# Fitting a minibinder to an Abi-like protein

This site posed a problem of mixed chemistry: acidic and basic side chains lay close to small nonpolar patches, so a binder had to cover carbon without stranding a charge. The target was an Abi-like protein from Hyphomicrobiales, possibly a single domain of it, and the binder was a 76-residue helical miniprotein. All structures and binding effects described here were predicted by computation, and none was measured.

Target sequence: MTQVRISRYLAAAKNDKQLALRLYVWNARLCECLYLPVQFTEVAVRNAVMRPVLRRFKADWFERPAFQNILPPRLAEELSTAVAKERRRHGLSLTGGHVVSALSLGFWVALLGVSYENHLWHNGMADSFPNARNSADRETIYLCVEELRKVRNEIMHHAAIFDRGPKGKLATVMDLLGMVSVETRDYVARLDTLSQVINERPRC

Starting binder: SSRPTPAERRLIRRLVEEAVELDYDQGAFPFLAFARANPEVFGDPRLAEAVAEAFLEVTGDEDDAEFLAEAVDHLR

A model of the two together, with the target as the first chain:
């Protein structure tokens, strides 16, 4: 309870403590509605960014100086740390998949940035977003993936999202997922209950 | 170097209110499209500080305001 900002729920409840507790639980249910959409989309984006890396640098991409040399020092250090950690864990069984999963979403988001437009975006990465044609360019996708990161952090920390556009958050995440895979987006959409949970807002 | 005029401040507030509503209801794609369609406010570096302040006033949330203002900055 100490990491939760109770004051936001008390304000929304006009200092009714019982209603504030029900709003707190309700907000947790809203966050739960976003977990699967965010998880599926994070995996989809990581794989979309990884595809041109694998094409260019092959299965051992994470050990190639050519890949390390296009990274700024901070990302090169993150990569080196992740590889060392995963090698201790997996030894000779280490795969690129282990390394991909060990890197932050922020690592992969950086590769969508303007610095990599020629290295990656125009060299195969745009094809990883096949359903974005006519609706989104690299810059738009980059900004939406930044929103994905923000939403992920909010739901992981159980931030109060009930008054900060949970419908919009879901829409952004689902639109981004659909740009990678309509089939996956449609599957996740069938599991969605956000509108129902929104309508169940405690009132008294 | 010059401050927004009273007319500019009213326009900024009106457009920022609409942008936040779009983001909260429909997500980032309509928000970004709206910002691109109104470059006289969102594309003008002279107004950037006033736009950021308006995001804070409208959202009431420092993290949302900073994020939305940074997103608009990337469109310039």
């Amino acid at each position: 309870m100490t990491q939760v900002r109770i004051s936001r729920y008390l304000a929304a409840a006009k200092n009714d403590k019982q209603l504030a507790l029900r709003l707190y639980v309700w907000n947790a249910r809203l966050c739960e509605c976003l977990y699967l959409p965010v998880q599926f989309t994070e995996v989809a984006v990581r794989n979309a960014v990884m595809r041109p890396v694998l094409r260019r640098f092959k299965a051992d991409w994470f050990e190639r100086p050519a890949f390390q040399n296009i990274l700024p020092p901070r990302l090169a250090e993150e990569l080196s740390t992740a590889v060392a950690k995963e090698r201790r864990r997996h030894g000779l069984s280490l795969t690129g998949g282990h390394v991909v999963s060990a890197l932050s979403l922020g690592f992969w988001v950086a590769l969508l940035g303007v610095s990599y437009e020629n290295h990656l975006w125009h060299n195969g990465m745009a094809d990883s977003f096949p359903n974005a044609r006519n609706s989104a360019d690299r810059e738009t996708i980059y900004l939406c993936v930044e929103e994905l990161r923000k939403v992920r952090n909010e739901i992981m920390h159980h931030a109060a999202i009930f008054d900060r556009g949970p419908k919009g958050k879901l829409a952004t995440v689902m639109d981004l997922l659909g740009m990678v895979s309509v089939e996956t987006r449609d599957y996740v959409a069938r599991l969605d209950t956000l509108s129902q949970v929104i309508n169940e807002r405690p009132r008294c | 170097s010059s401050r927004p005029t009273p007319a500019e401040r009213r326009l900024i507030r009106r457009l920022v209110e609409e942008a936040v509503e779009l983001d909260y209801d429909q997500g980032a794609f309509p928000f970004l499209a709206f910002a691109r369609a109104n470059p006289e406010v969102f594309g003008d570096p002279r107004l950037a500080e006033a736009v950021a302040e308006a995001f804070l006033e409208v959202t009431g949330d420092e993290d949302d305001a900073e994020f939305l203002a940074e997103a608009v900055d990337h469109l310039r």

Each design was compared with the working design, the best so far, which at first was the starting binder. Target residues are labelled as such; all others belong to the binder.

## Design 1: p.Tyr24His, p.Asp25His, p.Ala71Met, p.Leu75Arg

These swaps were predicted to diminish binding sharply, leaving no reliable pose. In helix 1, Tyr24 had rested on target Arg164 and Gly165, while Asp25 paired with target Lys167. Ala71 and Leu75, in helix 5, had only grazed the target. No single cause could be identified.

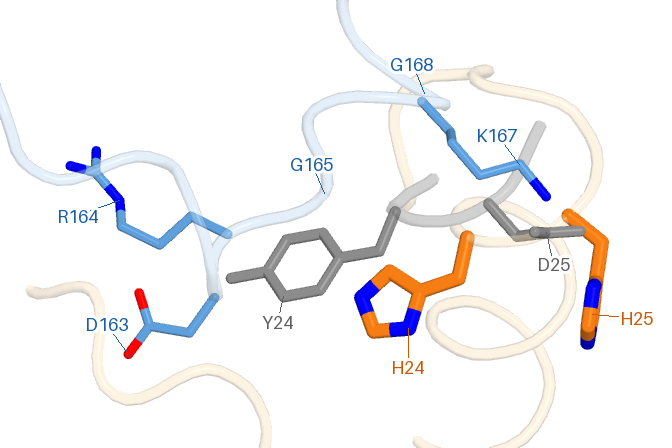
p.Tyr24His and p.Asp25His overlaid on the earlier pose near target Arg164 and Lys167, with old side chains gray, new ones orange and target residues blue. Throughout, dashed lines are the polar contacts of just the one model drawn; the text goes by what most predictions agree on, which may be fewer bonds.

## Design 2: p.Asp25Asn, p.Phe29Tyr, p.Phe67Gln, p.Leu75His

The combination was computed to be highly unfavorable, and its placement was uncertain. Phe29 in helix 2 had covered target Thr140, Cys144, Asp175 and Met179. Phe67 in helix 5 had lain against target Glu146, Glu147 and Lys150. Making both more polar may have undermined their packing.

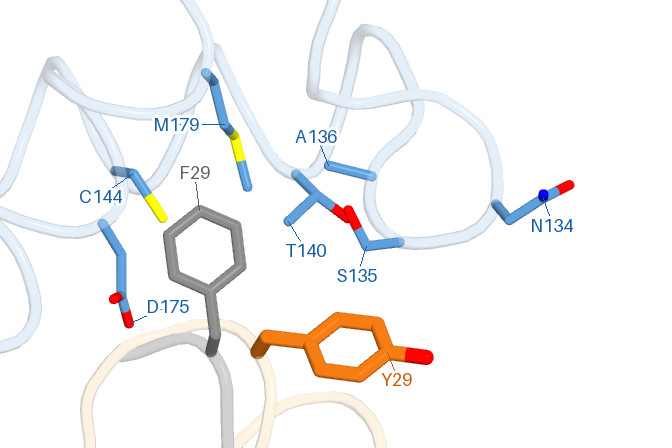
p.Phe29Tyr overlaid on the earlier pose near target Thr140, Cys144 and Met179.

## Design 3: p.Leu32Ser, p.Asp63Tyr

This pair was expected to reduce affinity greatly, and no convincing complex emerged. Leu32 in helix 2 had touched target Thr140 and Leu143, a surface that small, polar serine would cover poorly. Asp63 in helix 5 had made little contact, though its replacement could also have mattered.

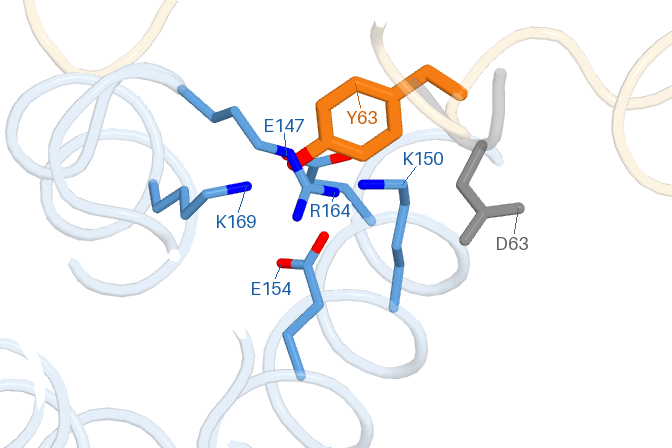
p.Asp63Tyr overlaid on the earlier pose near target Lys150, Glu154 and Arg164.

## Design 4: p.Asp23Asn, p.Gly60Gln

The modelled interaction got much weaker, with no dependable pose. Asparagine removed a helix 1 charge close to the like charge of target Glu147, and loop residue Gly60 had merely brushed target Arg8. Contacts did not explain the result; the loop may have needed glycine's flexibility.

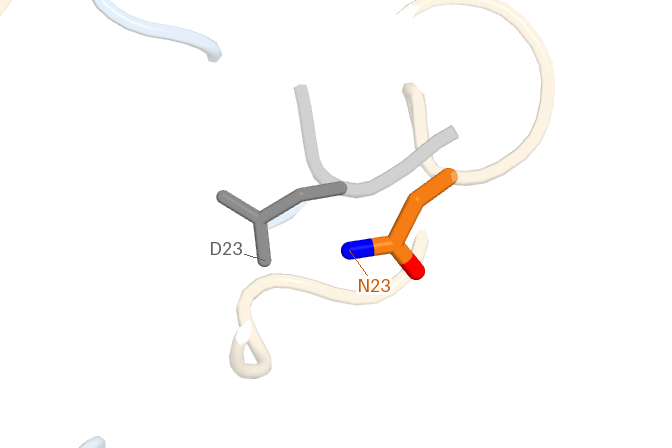
p.Asp23Asn overlaid on the earlier pose, with no target residue close enough to draw.

## Design 5: p.Asp25Gln, p.Phe67Asn

These swaps were expected to hurt considerably. The binder shifted, and Gln25 lost aspartate's salt bridge to target Lys167. Asn67 hydrogen-bonded to target Arg149, Asn153 and the Lys150 backbone, but left the two glutamates that phenylalanine had covered.

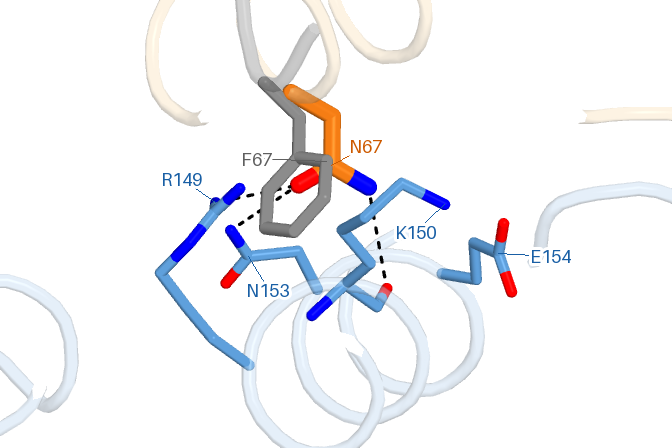
p.Phe67Asn near target Arg149, Lys150 and Asn153, with the old binder overlaid on the new pose.

## Design 6: p.Leu32Ala, p.Phe67Asn

Predicted binding fell steeply. Ala32 still reached target Leu143 but lost target Thr140, and Asn67 made the same hydrogen bonds as in design 5. Together, the two designs suggested that these bonds were a poor substitute for a broad aromatic face.

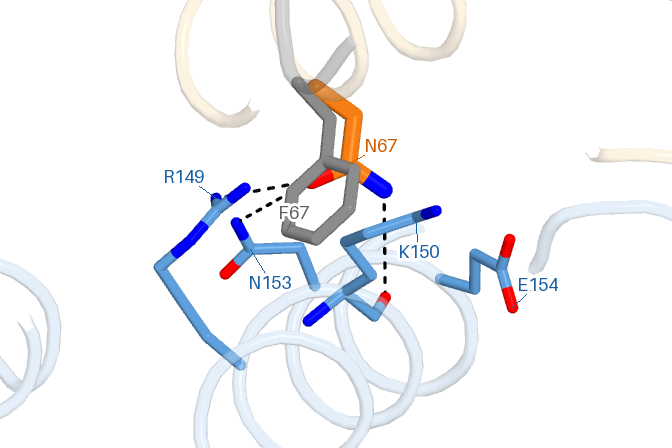
p.Phe67Asn beside target Arg149 and Asn153, with the old binder overlaid on the new pose.

## Design 7: p.Ala28Thr, p.Phe29Leu

The modelled interaction got stronger, and this became the working design. In helix 2, Thr28 kept alanine's backbone hydrogen bond to target Thr172, added another bond to it and reached target Cys144. Threonine's hydroxyl and methyl plausibly suited this half-polar spot. Leu29 retained target Cys144, Asp175 and Met179 but released target Thr140.

Elsewhere, His74 gained contact with target Glu139 and Tyr142, while Arg36 lost its salt bridge to target Asp137. Neither swap could be credited alone.

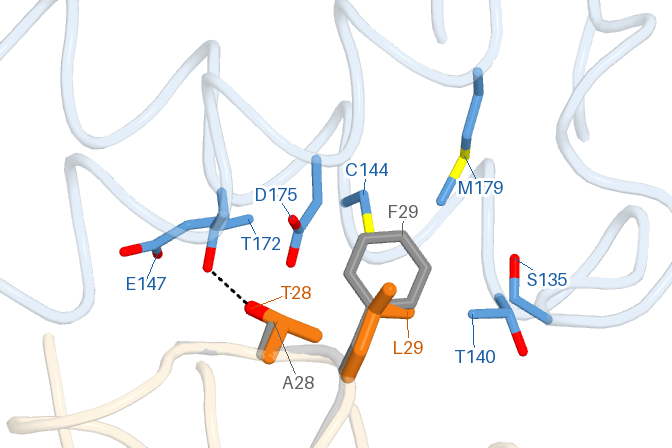
p.Ala28Thr and p.Phe29Leu among target Cys144, Thr172 and Met179.

## Design 8: p.Asp61Ser, p.Phe67Gln, p.Ala71Gly, p.Leu75Ala

This set was computed to be strongly unfavorable and gave no trustworthy pose. Loop residue Asp61 had formed salt bridges with target Arg8 and Arg164, which neutral serine could not replace. The Phe67 ring also disappeared, as did the Ala71 methyl on target Leu143, so several losses probably compounded.

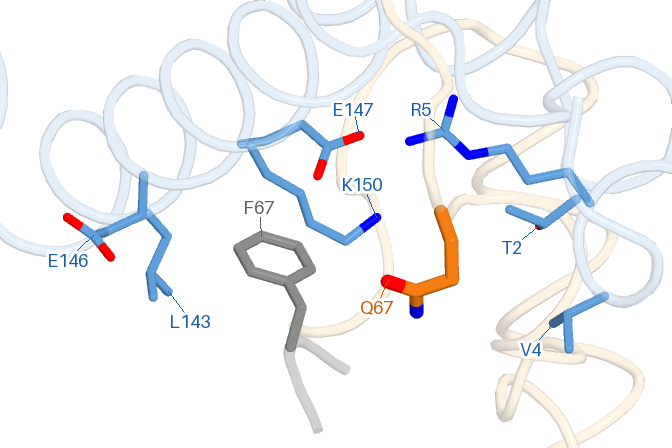
p.Phe67Gln overlaid on the earlier pose near target Glu146, Glu147 and Lys150.

## Design 9: p.Leu29Glu, p.Ala71Glu

The two glutamates were predicted to diminish binding severely, and the pose became uncertain. Leu29 had faced target Cys144, Met179 and acidic Asp175, while Ala71 had faced target Leu143. Burying carboxylates there would likely cost hydration without supplying a positive partner.

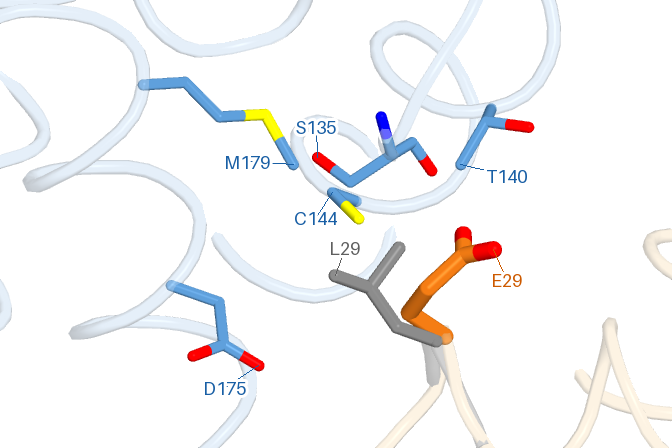
p.Leu29Glu overlaid on the earlier pose near target Cys144, Asp175 and Met179.

## Design 10: p.Glu40Arg, p.Ala71Ser

A large drop in affinity was expected, with no reliable placement. Glu40 in helix 3 had lacked a lasting target contact, so its charge reversal may have acted indirectly. Serine added a hydroxyl where alanine had met target Leu143, possibly a polarity mismatch.

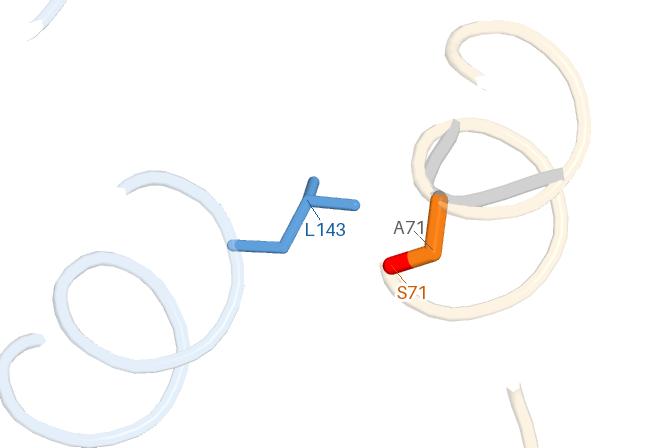
p.Ala71Ser overlaid on the earlier pose beside target Leu143.

## Design 11: p.Asp23Phe, p.Asp25Asn, p.Leu32Val, p.Glu70Leu

These swaps were expected to enhance affinity, and all were carried into the new working design. Phe23 lay against target Glu147, probably a better neighbor for it than another acid. Asn25 gave up the salt bridge to target Lys167, evidently an affordable loss here. Val32 touched target Thr140, whereas leucine had by then contacted only target Leu143. Position 70, in helix 5, had no persistent contact before or after.

Thr28 and Leu75 now reached target Leu143, and Arg36 regained its salt bridge. The gain belonged to the group as a whole.

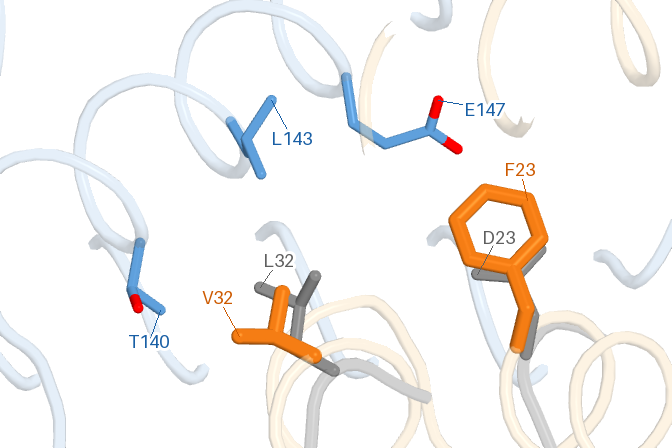
p.Leu32Val and p.Asp23Phe with target Thr140, Leu143 and Glu147.

## Design 12: p.Tyr24His, p.Gln26Leu

Predicted binding was essentially unchanged, and the working design stayed. His24 preserved tyrosine's packing on target Arg164 and Gly165, along with the backbone hydrogen bond to target Gly168. At the end of helix 1, Leu26 only skimmed the target, as glutamine had.

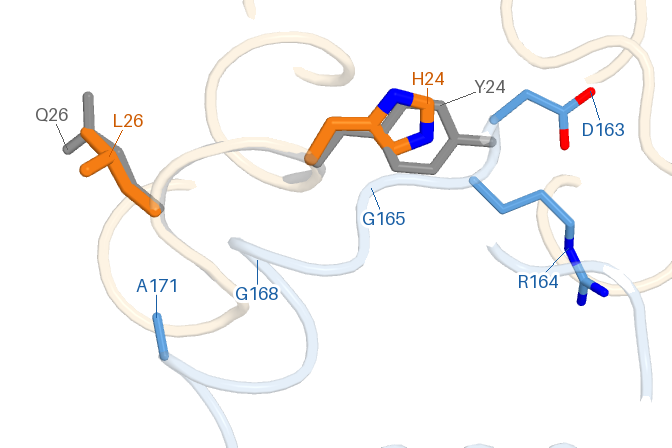
p.Tyr24His and p.Gln26Leu near target Arg164, Gly165 and Gly168.

## Design 13: p.Phe23Leu, p.Arg36Glu, p.Phe67Tyr, p.Ala71Leu

The modelled interaction got weaker. Leu23 no longer reached target Glu147. In helix 2, Glu36 lost arginine's salt bridge to target Asp137 and hydrogen bond to target Thr140. Tyr67 kept target Glu147 but traded target Glu146 and Lys150 for target Leu143, which Leu71 also touched. The extra bulk may have disturbed the fit, since Thr28, Val32 and Asp61 each lost a contact.

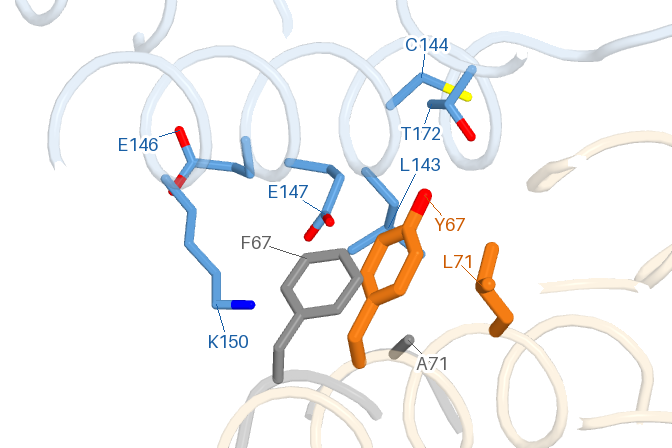
p.Phe67Tyr and p.Ala71Leu near target Leu143, Glu147 and Lys150.

## Design 14: p.Tyr24Trp, p.Gly27Ala, p.Asp63Tyr, p.His74Arg

This combination was expected to hurt badly. Trp24 kept tyrosine's contacts, loop residue Ala27 settled against target Ala171 and Thr172, and Tyr63 remained peripheral. In helix 5, Arg74 lost histidine's hydrogen bond to target Glu139 and its contact with target Leu143, suggesting that the compact ring fitted better. Asp64 also lost its salt bridge to target Arg164.

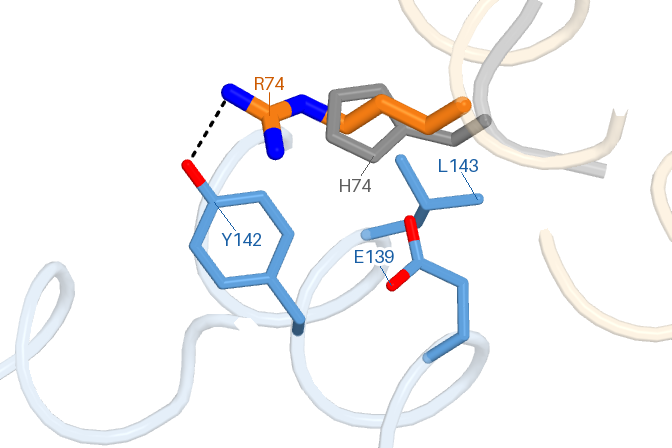
p.His74Arg with target Glu139, Tyr142 and Leu143.

## Design 15: p.Tyr24Trp, p.Asp63Glu

The pair was computed to be roughly neutral and was not kept. Trp24 again preserved the contacts, while the longer Glu63 approached the like charge of target Glu154. The salt bridge from Asp64 to target Arg164 vanished here too, so neither that loss nor tryptophan seemed sufficient to explain design 14.

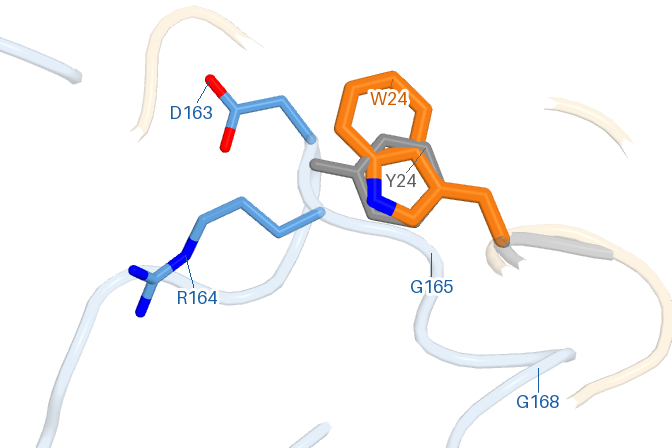
p.Tyr24Trp against target Arg164, Gly165 and Gly168.

## Design 16: p.Arg36His, p.Asp63Glu

These swaps were predicted to diminish binding. The shorter His36 lost arginine's links to target Asp137 and Thr140. Glu63 paired with target Arg164 but again sat near target Glu154. Because design 15 had tolerated Glu63, losing the arginine was the likelier cause.

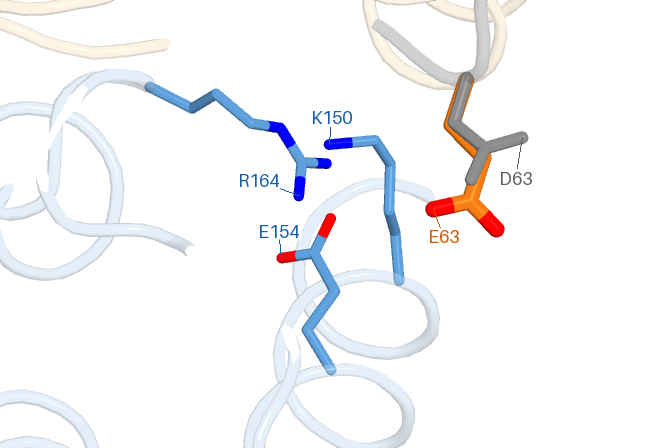
p.Asp63Glu among target Lys150, Glu154 and Arg164.

## Design 17: p.Asn25Glu, p.Ala71Ser, p.Val72Ala, p.His74Gln

Modelled binding became far weaker, without a credible pose. Asn25 and the helix 5 residue Val72 had made little or no target contact. Ala71 and His74, however, had both touched target Leu143, and replacing the methyl and the ring may have loosened that patch.

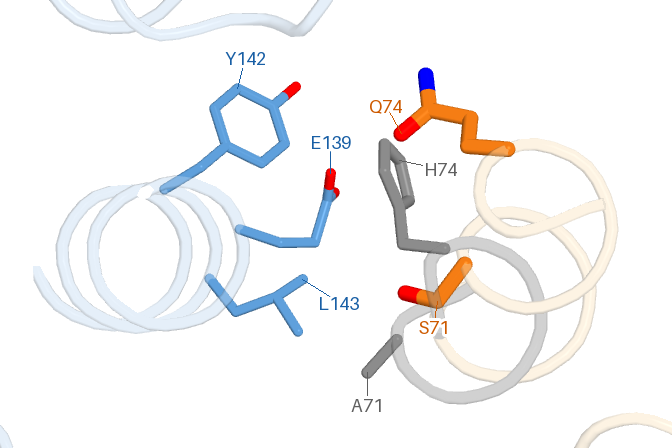
p.His74Gln and p.Ala71Ser overlaid on the earlier pose near target Glu139, Tyr142 and Leu143.

## The resulting binder

Design 11 was the best overall, with a confidently modelled interface and much stronger predicted binding than the start. It carried p.Asp23Phe, p.Asp25Asn, p.Ala28Thr, p.Phe29Leu, p.Leu32Val and p.Glu70Leu.

Final binder: SSRPTPAERRLIRRLVEEAVELFYNQGTLPFVAFARANPEVFGDPRLAEAVAEAFLEVTGDEDDAEFLALAVDHLR

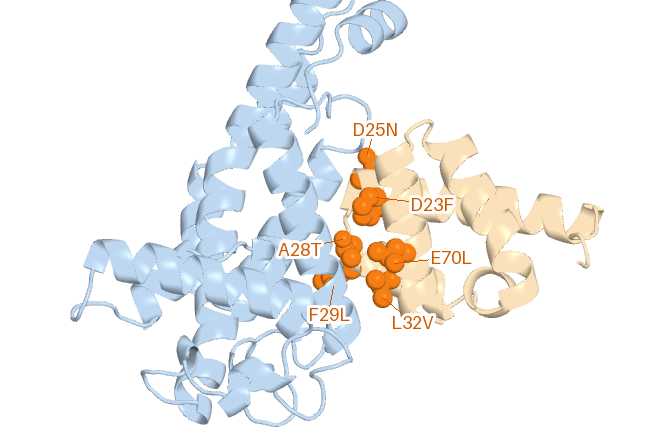
The final complex, with the target pale blue, the binder pale orange and changed side chains as orange spheres.

## What this target wanted

The predictions favored close packing from helices 2 and 5: Thr28 bonded to target Thr172, Leu29 against target Cys144 and Met179, Val32 on target Thr140, and small, nonpolar Ala71 with His74 and Leu75 around target Leu143. Phe23 and Phe67 supplied aromatic faces beside target Glu147, while position 24 tolerated all three rings tried. Charges were favored where they had partners: Arg36 with target Asp137, Asp61 with target Arg8 and Arg164, and Asp64 with target Lys150 and Arg164.

The predictions argued against polar replacements at 29, 32, 67 and 71, and against giving up Arg36 or His74. Because swaps always came in groups, these preferences remained inferences.